Mutations in a minibinder against a GRAM domain protein

The target was a GRAM domain-containing protein from Bacteroidota, and the sequence used may be a single domain of it. The site spanned several strands and their neighbouring loops, with a mix of charged, polar and hydrophobic side chains.

Target sequence: MKIELQPNETKIDTWTILYIPPGGGKYNGKLTITNKRLLYDAKLDVSAKGLLSEALFIKWGSEGFLEINKADIKDVQVEKSFLAKKAVITLKDDSKHIFNYGALNVDKVAEAIRSN

Starting binder, 72 residues: ESVNSIAIKLMNASEAARTVDDYARVARRFSRLLRRRIKRGELTDDDNDVITQIRAYLSEWNKYVARERAAQ

Modelled complex:
């Protein structure tokens, strides 16, 4: 899986982090944040059978990863409970995308999401 | 059992844990599961990324348990 950056786009960081999409479910994968986008590759959740990650992420692309443009983000909240530290993203269509870093410090993830 | 399945189960167990002793028991269980999976071998680069995630998780979990027991 390769990520092609746009002109004037730079990668900020990458984390292995849980993702809870709108409608539920839990996936583990790699979140790459750039100055323009969040790119989430959930291929770590494809079972040993190799079932299609594209079926789980059809709404944004065929490569089996989620793309969120920062311009579509309405709100970013950090919810911290013990062992469930989360970045909660609300898009302009009111959909919620949750990145759960568990016991780990999610502040850098949220900072990267909010930056441009 | 895959490394990723272990990671998901650990995260679910963290949501279910109630007491410091629960957290300690879960940390020991998942440390053992991870060791067994690593010993079996056949680990990809993606598996190693997940192993790093699990280890960081368990480290923070064990720090929590230690702090809570010291405060008692």
């Amino acid at each position: 899986m390769k990520i092609e950056l746009q002109p004037n786009e730079t990668k900020i960081d990458t984390w292995t982090i849980l993702y809870i999409p709108p409608g539920g479910g839990k996936y583990n994968g790699k979140l790459t944040i750039t100055n323009k986008r969040l790119l989430y590759d959930a291929k770590l959740d494809v079972s040993a059978k190799g079932l299609l990650s594209e079926a789980l992420f059809i709404k944004w692309g065929s490569e089996g990863f989620l793309e969120i443009n920062k311009a579509d983000i309405k709100d970013v909240q950090v919810e911290k409970s013990f062992l469930a530290k989360k970045a909660v993203i609300t898009l302009k269509d009111d959909s919620k995308h949750i990145f759960n870093y568990g016991a780990l410090n999610v502040d850098k993830v949220a900072e990267a999401i909010r930056s441009n | 059992e895959s490394v990723n399945s272990i990671a998901i189960k650990l995260m679910n167990a963290s949501e279910a844990a109630r007491t410091v002793d629960d957290y300690a028991r879960v940390a020991r269980r998942f440390s053992r599961l991870l060791r067994r999976r690593i010993k079996r071998g056949e680990l990809t680069d993606d598996d190693n990324d997940v192993i790093t995630q699990i280890r960081a998780y368990l480290s923070e979990w064990n720090k929590y348990v230690a702090r809570e027991r010291a405060a008692q």

Every structure and binding effect described here was predicted by computation, and none was measured.

In the starting model, N4 on the binder's first helix hydrogen-bonded to target N28, while binder N12 and E15 engaged target K26. The second helix placed Y23 against target F82 and L83, and the third ran from target K30 across to F82. Each variant was made from the best design so far, called the baseline, and compared with it.

The first mutation was A to V at position 56, and predicted binding held. This third-helix alanine rested on target L104, and the larger valine reached target A103 too. A few contacts formed elsewhere, while binder V50 lost its packing on target L44. The added contact brought no clear advantage, so alanine stayed.

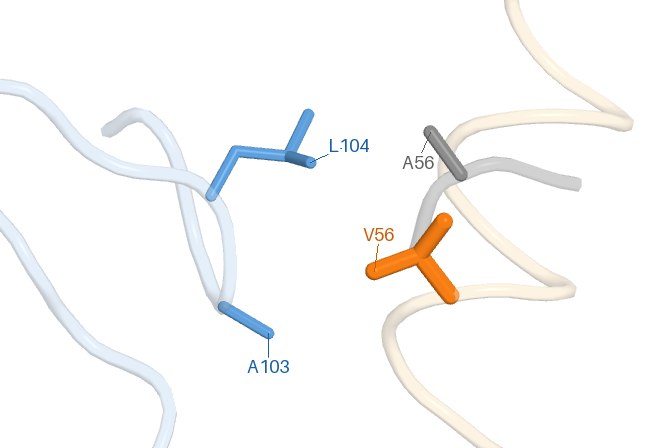
A to V at position 56 beside target A103 and L104, with the old side chain gray, the new one orange and target residues blue. The close-ups each come from a single predicted structure, whose polar contacts are dashed; a bond that most other predictions lack is treated as absent in the text.

N to L at position 12 with Y to M at position 64, set against the baseline, gave far weaker predicted binding. Leucine could not make the hydrogen bond from binder N12 to target K26, and methionine lacked the ring that binder Y64 laid on target F82. Either loss may have mattered, but the model gave no reliable pose to inspect. Neither mutation was kept.

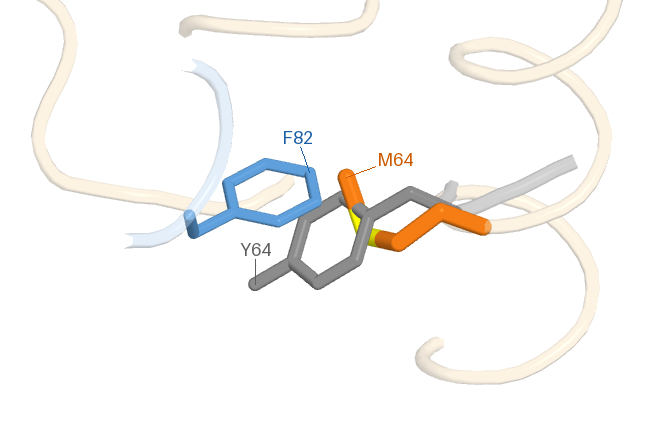
Y to M at position 64 near target F82, with the variant overlaid on the earlier design's pose.

In the complex, E to Y at position 60 was predicted to reduce affinity. The third-helix glutamate had packed against target A103. A rigid ring may have fitted that loop less well than a flexible, charged chain, though the variant's placement was too uncertain to tell. Glutamate was retained.

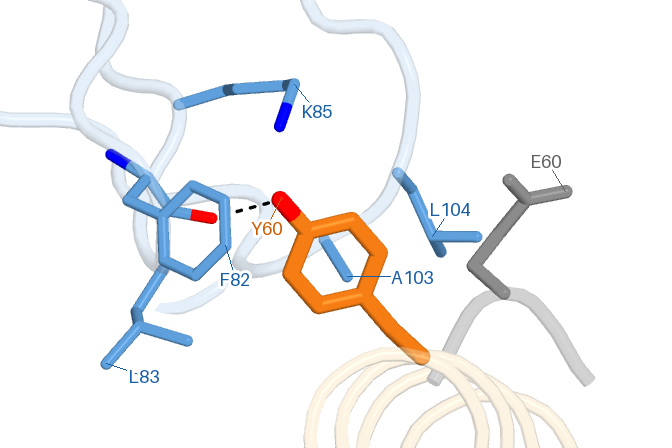
E to Y at position 60 among target F82, L83, K85, A103 and L104.

The variant with I to H at position 8 and Y to W at position 64 was predicted to perform far worse than the baseline. Binder I8, on the first helix, only grazed target L18, K26, Y27, N28 and D45. Histidine brought a polar ring to that spot, while tryptophan enlarged the side chain facing target F82. No dependable pose emerged, the effects could not be separated, and both mutations were dropped.

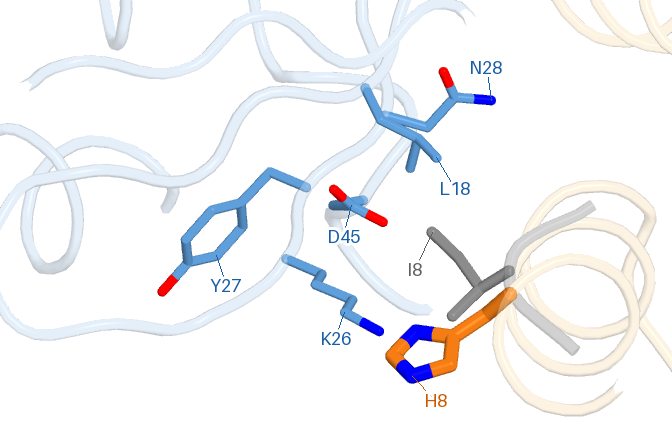
I to H at position 8, overlaid on the earlier pose, with target L18, K26, Y27, N28 and D45.

E to W at position 15 appeared to hurt computed binding badly. The first-helix glutamate had formed a salt bridge with target K26, which a bulky, neutral tryptophan could not reproduce. Losing that charge pair was a plausible cause, although the variant could not be placed with confidence. The baseline stood.

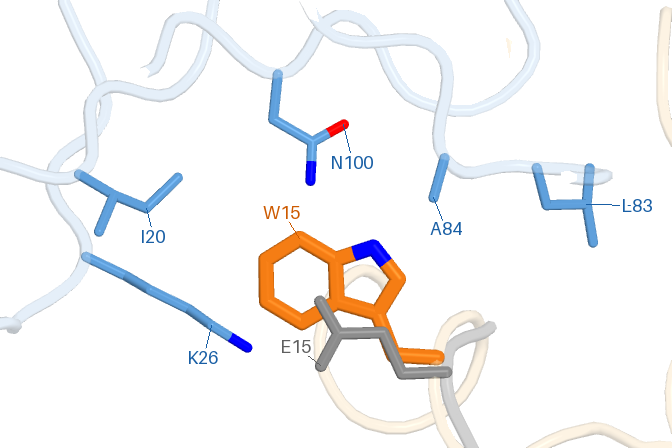
E to W at position 15, overlaid on the earlier pose, near target I20, K26, L83 and N100.

Next came D to N at position 49, and predicted binding worsened. This third-helix aspartate had made a salt bridge with target K30. Asparagine has nearly the same shape without the charge, which suggested that the charge mattered, though the new pose was uncertain. Aspartate stayed.

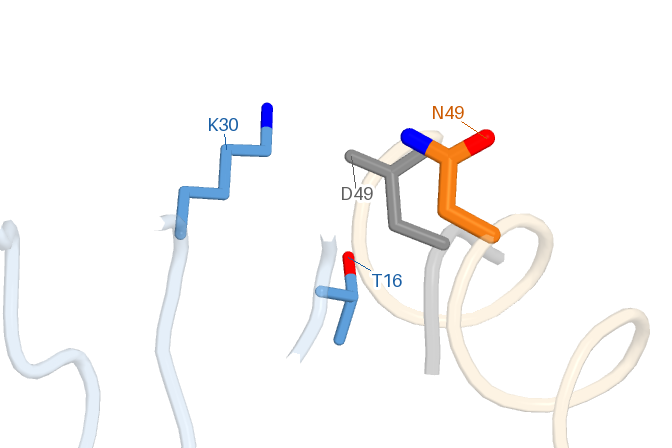
D to N at position 49 beside target T16 and K30.

R to K at position 36, compared with the baseline, gave equivalent predicted binding. Neither side chain made lasting contact with the target from this second-helix position, and both were positive, so the interface probably felt little change. The mutation was not carried forward.

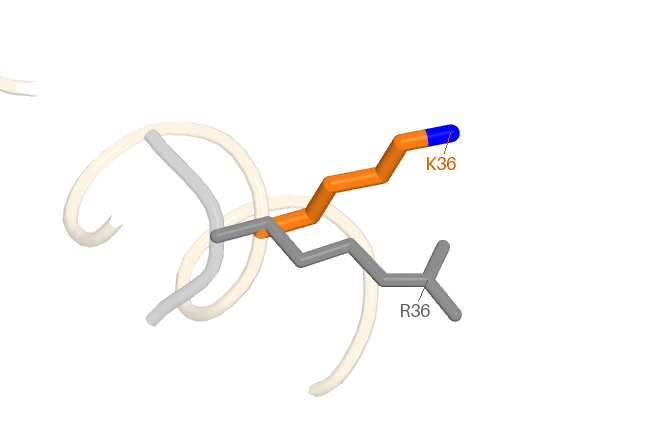
R to K at position 36, with no target residue near enough to draw.

For the bound complex, I to W at position 8 was predicted to reduce affinity sharply. Isoleucine had only brushed the target around K26, Y27 and N28, yet tryptophan left the binder with no convincing pose and was discarded. Light contact need not mean spare room, and the large ring may have crowded the helix away.

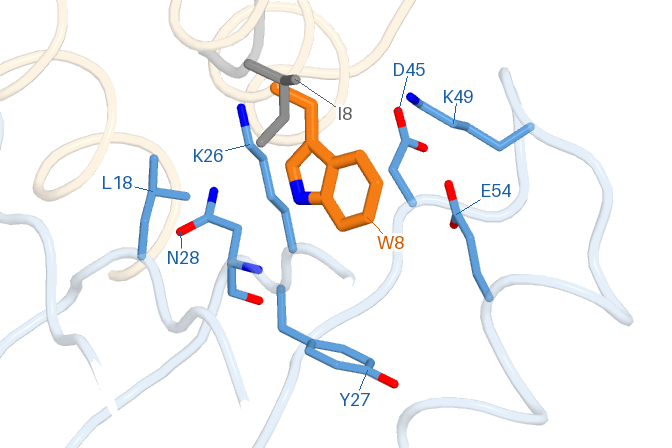
I to W at position 8 among target residues including L18, K26, Y27, N28 and D45.

Against the target, I to V at position 8 was predicted to perform on par with the baseline. Valine skimmed the same target residues except D45. Binder N4 and V50 lost their contacts with target L44, and N4 gained packing on target N28. A compact, branched hydrophobic side chain seemed sufficient here, but with no clear gain, isoleucine remained.

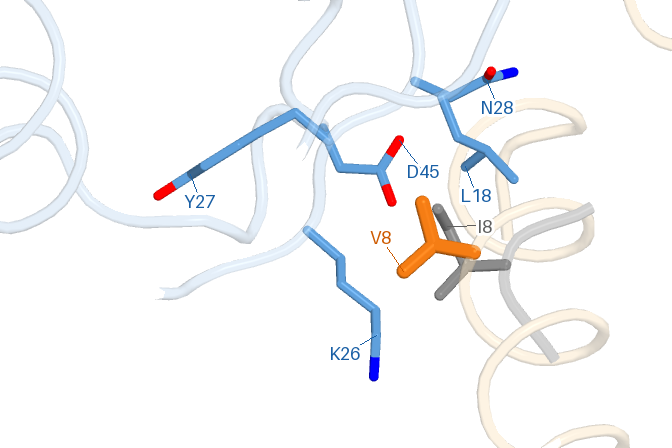
I to V at position 8 with target L18, K26, Y27, N28 and D45.

I to N at position 8 together with Y to F at position 57 seemed to hurt modelled binding severely. The first mutation made a lightly touching hydrophobic residue polar, and the second removed the hydroxyl from a third-helix ring lying on target G102. Without a trustworthy pose or either mutation alone, the cause stayed open. The pair was set aside.

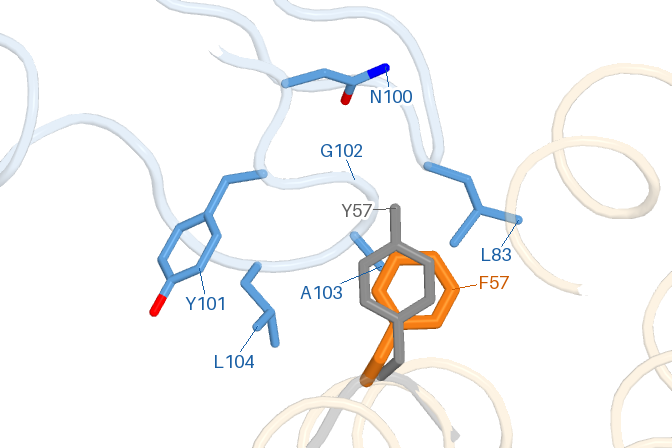
Y to F at position 57, overlaid on the earlier pose, near target L83 and N100 through L104.

When the mutation was I to K at position 8, predicted binding worsened greatly. Lysine put a long, positive side chain where isoleucine had grazed target L18 and K26. Repulsion from K26 or the cost of partly burying a charge could have been responsible, but no reliable pose was available to check. Isoleucine was kept.

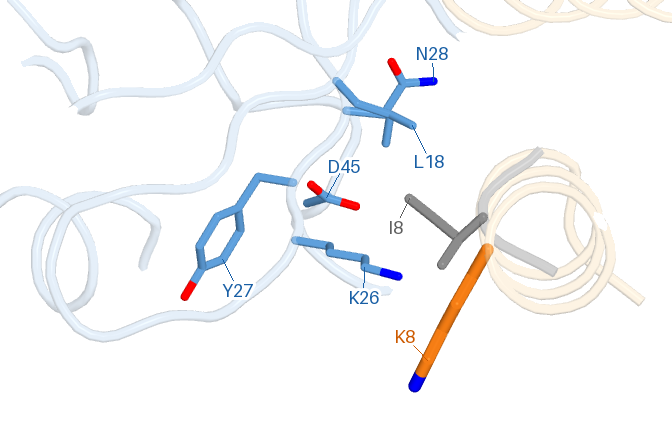
I to K at position 8, overlaid on the earlier pose, with target L18, K26, Y27, N28 and D45.

I to R at position 8 with Q to V at position 53 was predicted to bind far more weakly than the baseline. Arginine may have met the same difficulty as lysine, while valine could not supply the hydrogen bond from binder Q53, on the third helix, to target N28. The bound arrangement was unresolved and neither mutation could be singled out. Both were dropped.

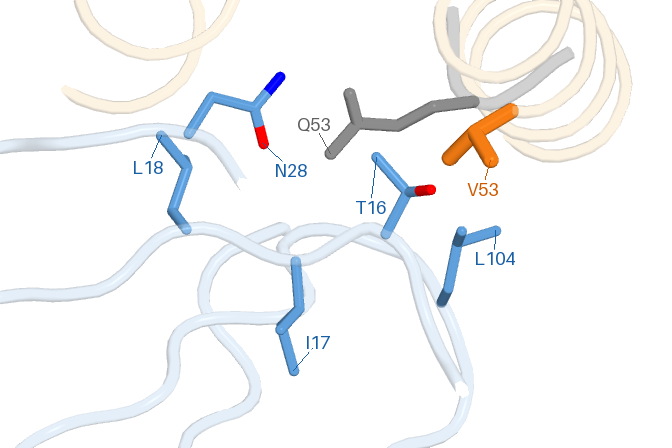
Q to V at position 53, overlaid on the earlier pose, near target T16, I17, L18, N28 and L104.

In the complex, D to F at position 46 was predicted to enhance affinity greatly. The third-helix aspartate had formed salt bridges with target K30 and K43 and leaned on L44. Phenylalanine instead packed across target T16, N28, G29, K30 and K43. Binder N4 moved its hydrogen bond from the backbone of target L44 to that of K43, and binder D49 gained a hydrogen bond and packing with target T16.

Glycine leaves room on a strand's surface, and threonine and lysine both offer nonpolar carbons, so this polar-looking patch could plausibly seat a ring. Covering it apparently outweighed the lost salt bridges. This variant became the baseline.

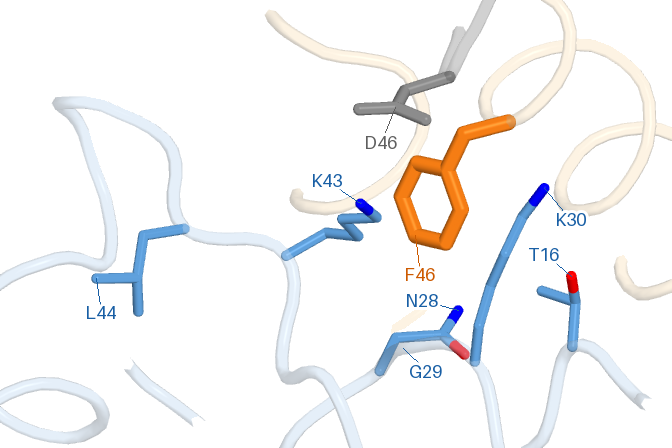
D to F at position 46 with target T16, N28, G29, K30, K43 and L44.

The variant with V to L at position 50 and Y to M at position 57 was predicted to perform far better than that baseline. Valine had scarcely reached target T16 and N28 from the third helix, whereas the longer leucine packed on both. Tyrosine had by now been resting on target L83 and G102, and methionine kept only L83. Between them, binder Q53 traded its hydrogen bond to target N28 for packing on target Y101 and L104. The helix may have settled more snugly, but neither mutation could be credited alone. Both were carried forward.

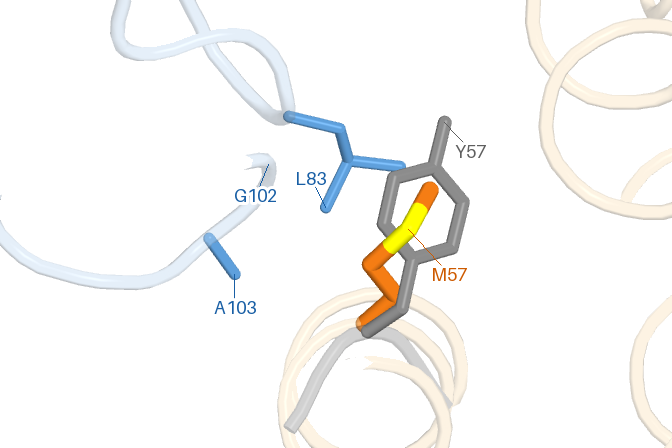
Y to M at position 57 beside target L83, G102 and A103.

S to V at position 5 with D to T at position 49 appeared to hurt computed binding. First-helix position 5 only brushed target D45 either way. Threonine still packed on target T16 but lacked the aspartate's hydrogen bond to it and the salt bridge with target K30. Binder N4, Q53 and A56 also lost contacts. Position 49 was the likelier cause, though not isolated here, and the baseline was unchanged.

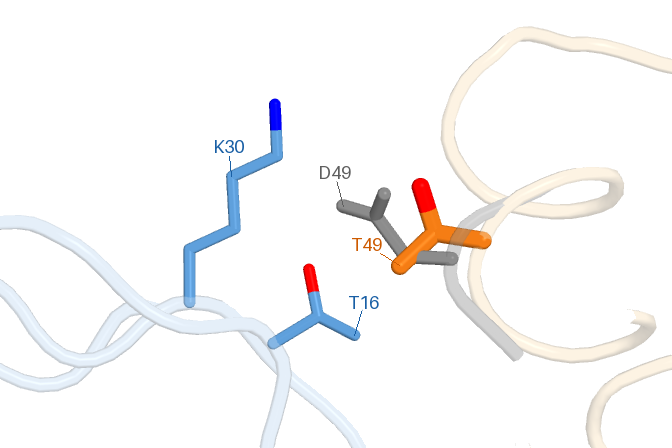
D to T at position 49 beside target T16 and K30.

With M to H at position 11, predicted binding improved. Both side chains packed on target L18 and K26 from the first helix, so the local contacts did not explain the gain. Elsewhere, binder S14 came to rest on target L83 and binder M57 on target G102, perhaps reflecting a small shift in seating. Histidine joined the baseline.

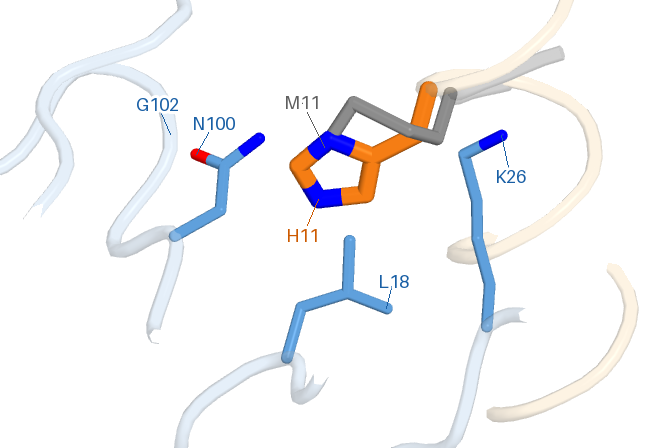
M to H at position 11 with target L18, K26, N100 and G102.

S to N at position 5 with L to H at position 50, relative to the baseline, gave far weaker predicted binding. Serine had made only glancing contact with target D45, whereas leucine had packed on target T16 and N28. A polar ring may have suited that space poorly, but with paired mutations and no dependable pose this remained a guess. Neither was kept.

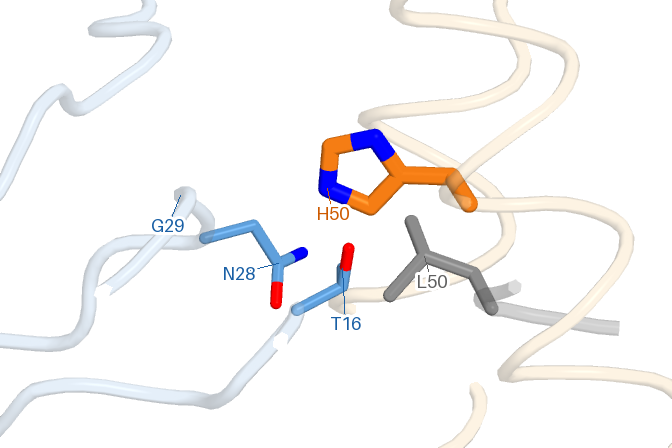
L to H at position 50 near target T16, N28 and G29.

D to N at position 49, now made on the updated baseline, was predicted to reduce affinity. Asparagine preserved the hydrogen bond and packing with target T16, losing only the salt bridge with target K30. This was the cleanest sign that the negative charge itself contributed, and aspartate was retained.

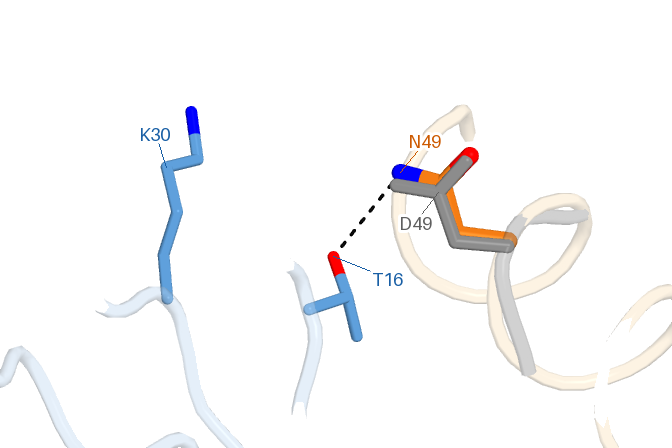
D to N at position 49 with target T16 and K30.

The best design overall therefore carried M to H at position 11, D to F at position 46, V to L at position 50 and Y to M at position 57. It was predicted to bind far better than the start, and its interface was modelled with confidence.

Final binder sequence: ESVNSIAIKLHNASEAARTVDDYARVARRFSRLLRRRIKRGELTDFDNDLITQIRAMLSEWNKYVARERAAQ

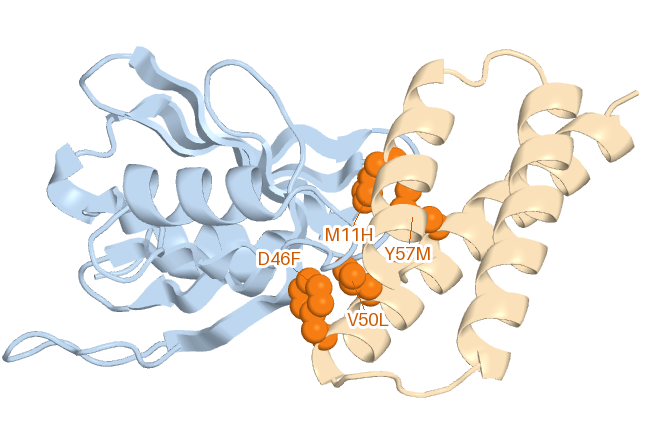
The whole final complex, with the target pale blue, the binder pale orange and side chains that differ from the start as orange spheres.

The predictions favored a third helix that laid hydrophobic side chains across the target's strands: an aromatic ring at binder position 46 over target G29 and its neighbours, and leucine at 50 against target T16 and N28, tested together with methionine at 57 against target L83. Charge had to be judged by position, since aspartate was better replaced at binder 46 but preferred at 49, opposite target K30.

On the first helix, the predictions favored isoleucine or valine at position 8, histidine at 11 against target L18 and K26, and glutamate at 15 paired with target K26. Binder N12 and Y64 looked worth keeping, though they were only changed alongside other mutations. The choices to avoid were a bulky or positive side chain at binder position 8, tryptophan at 15, tyrosine at 60, and loss of the negative charge at 49.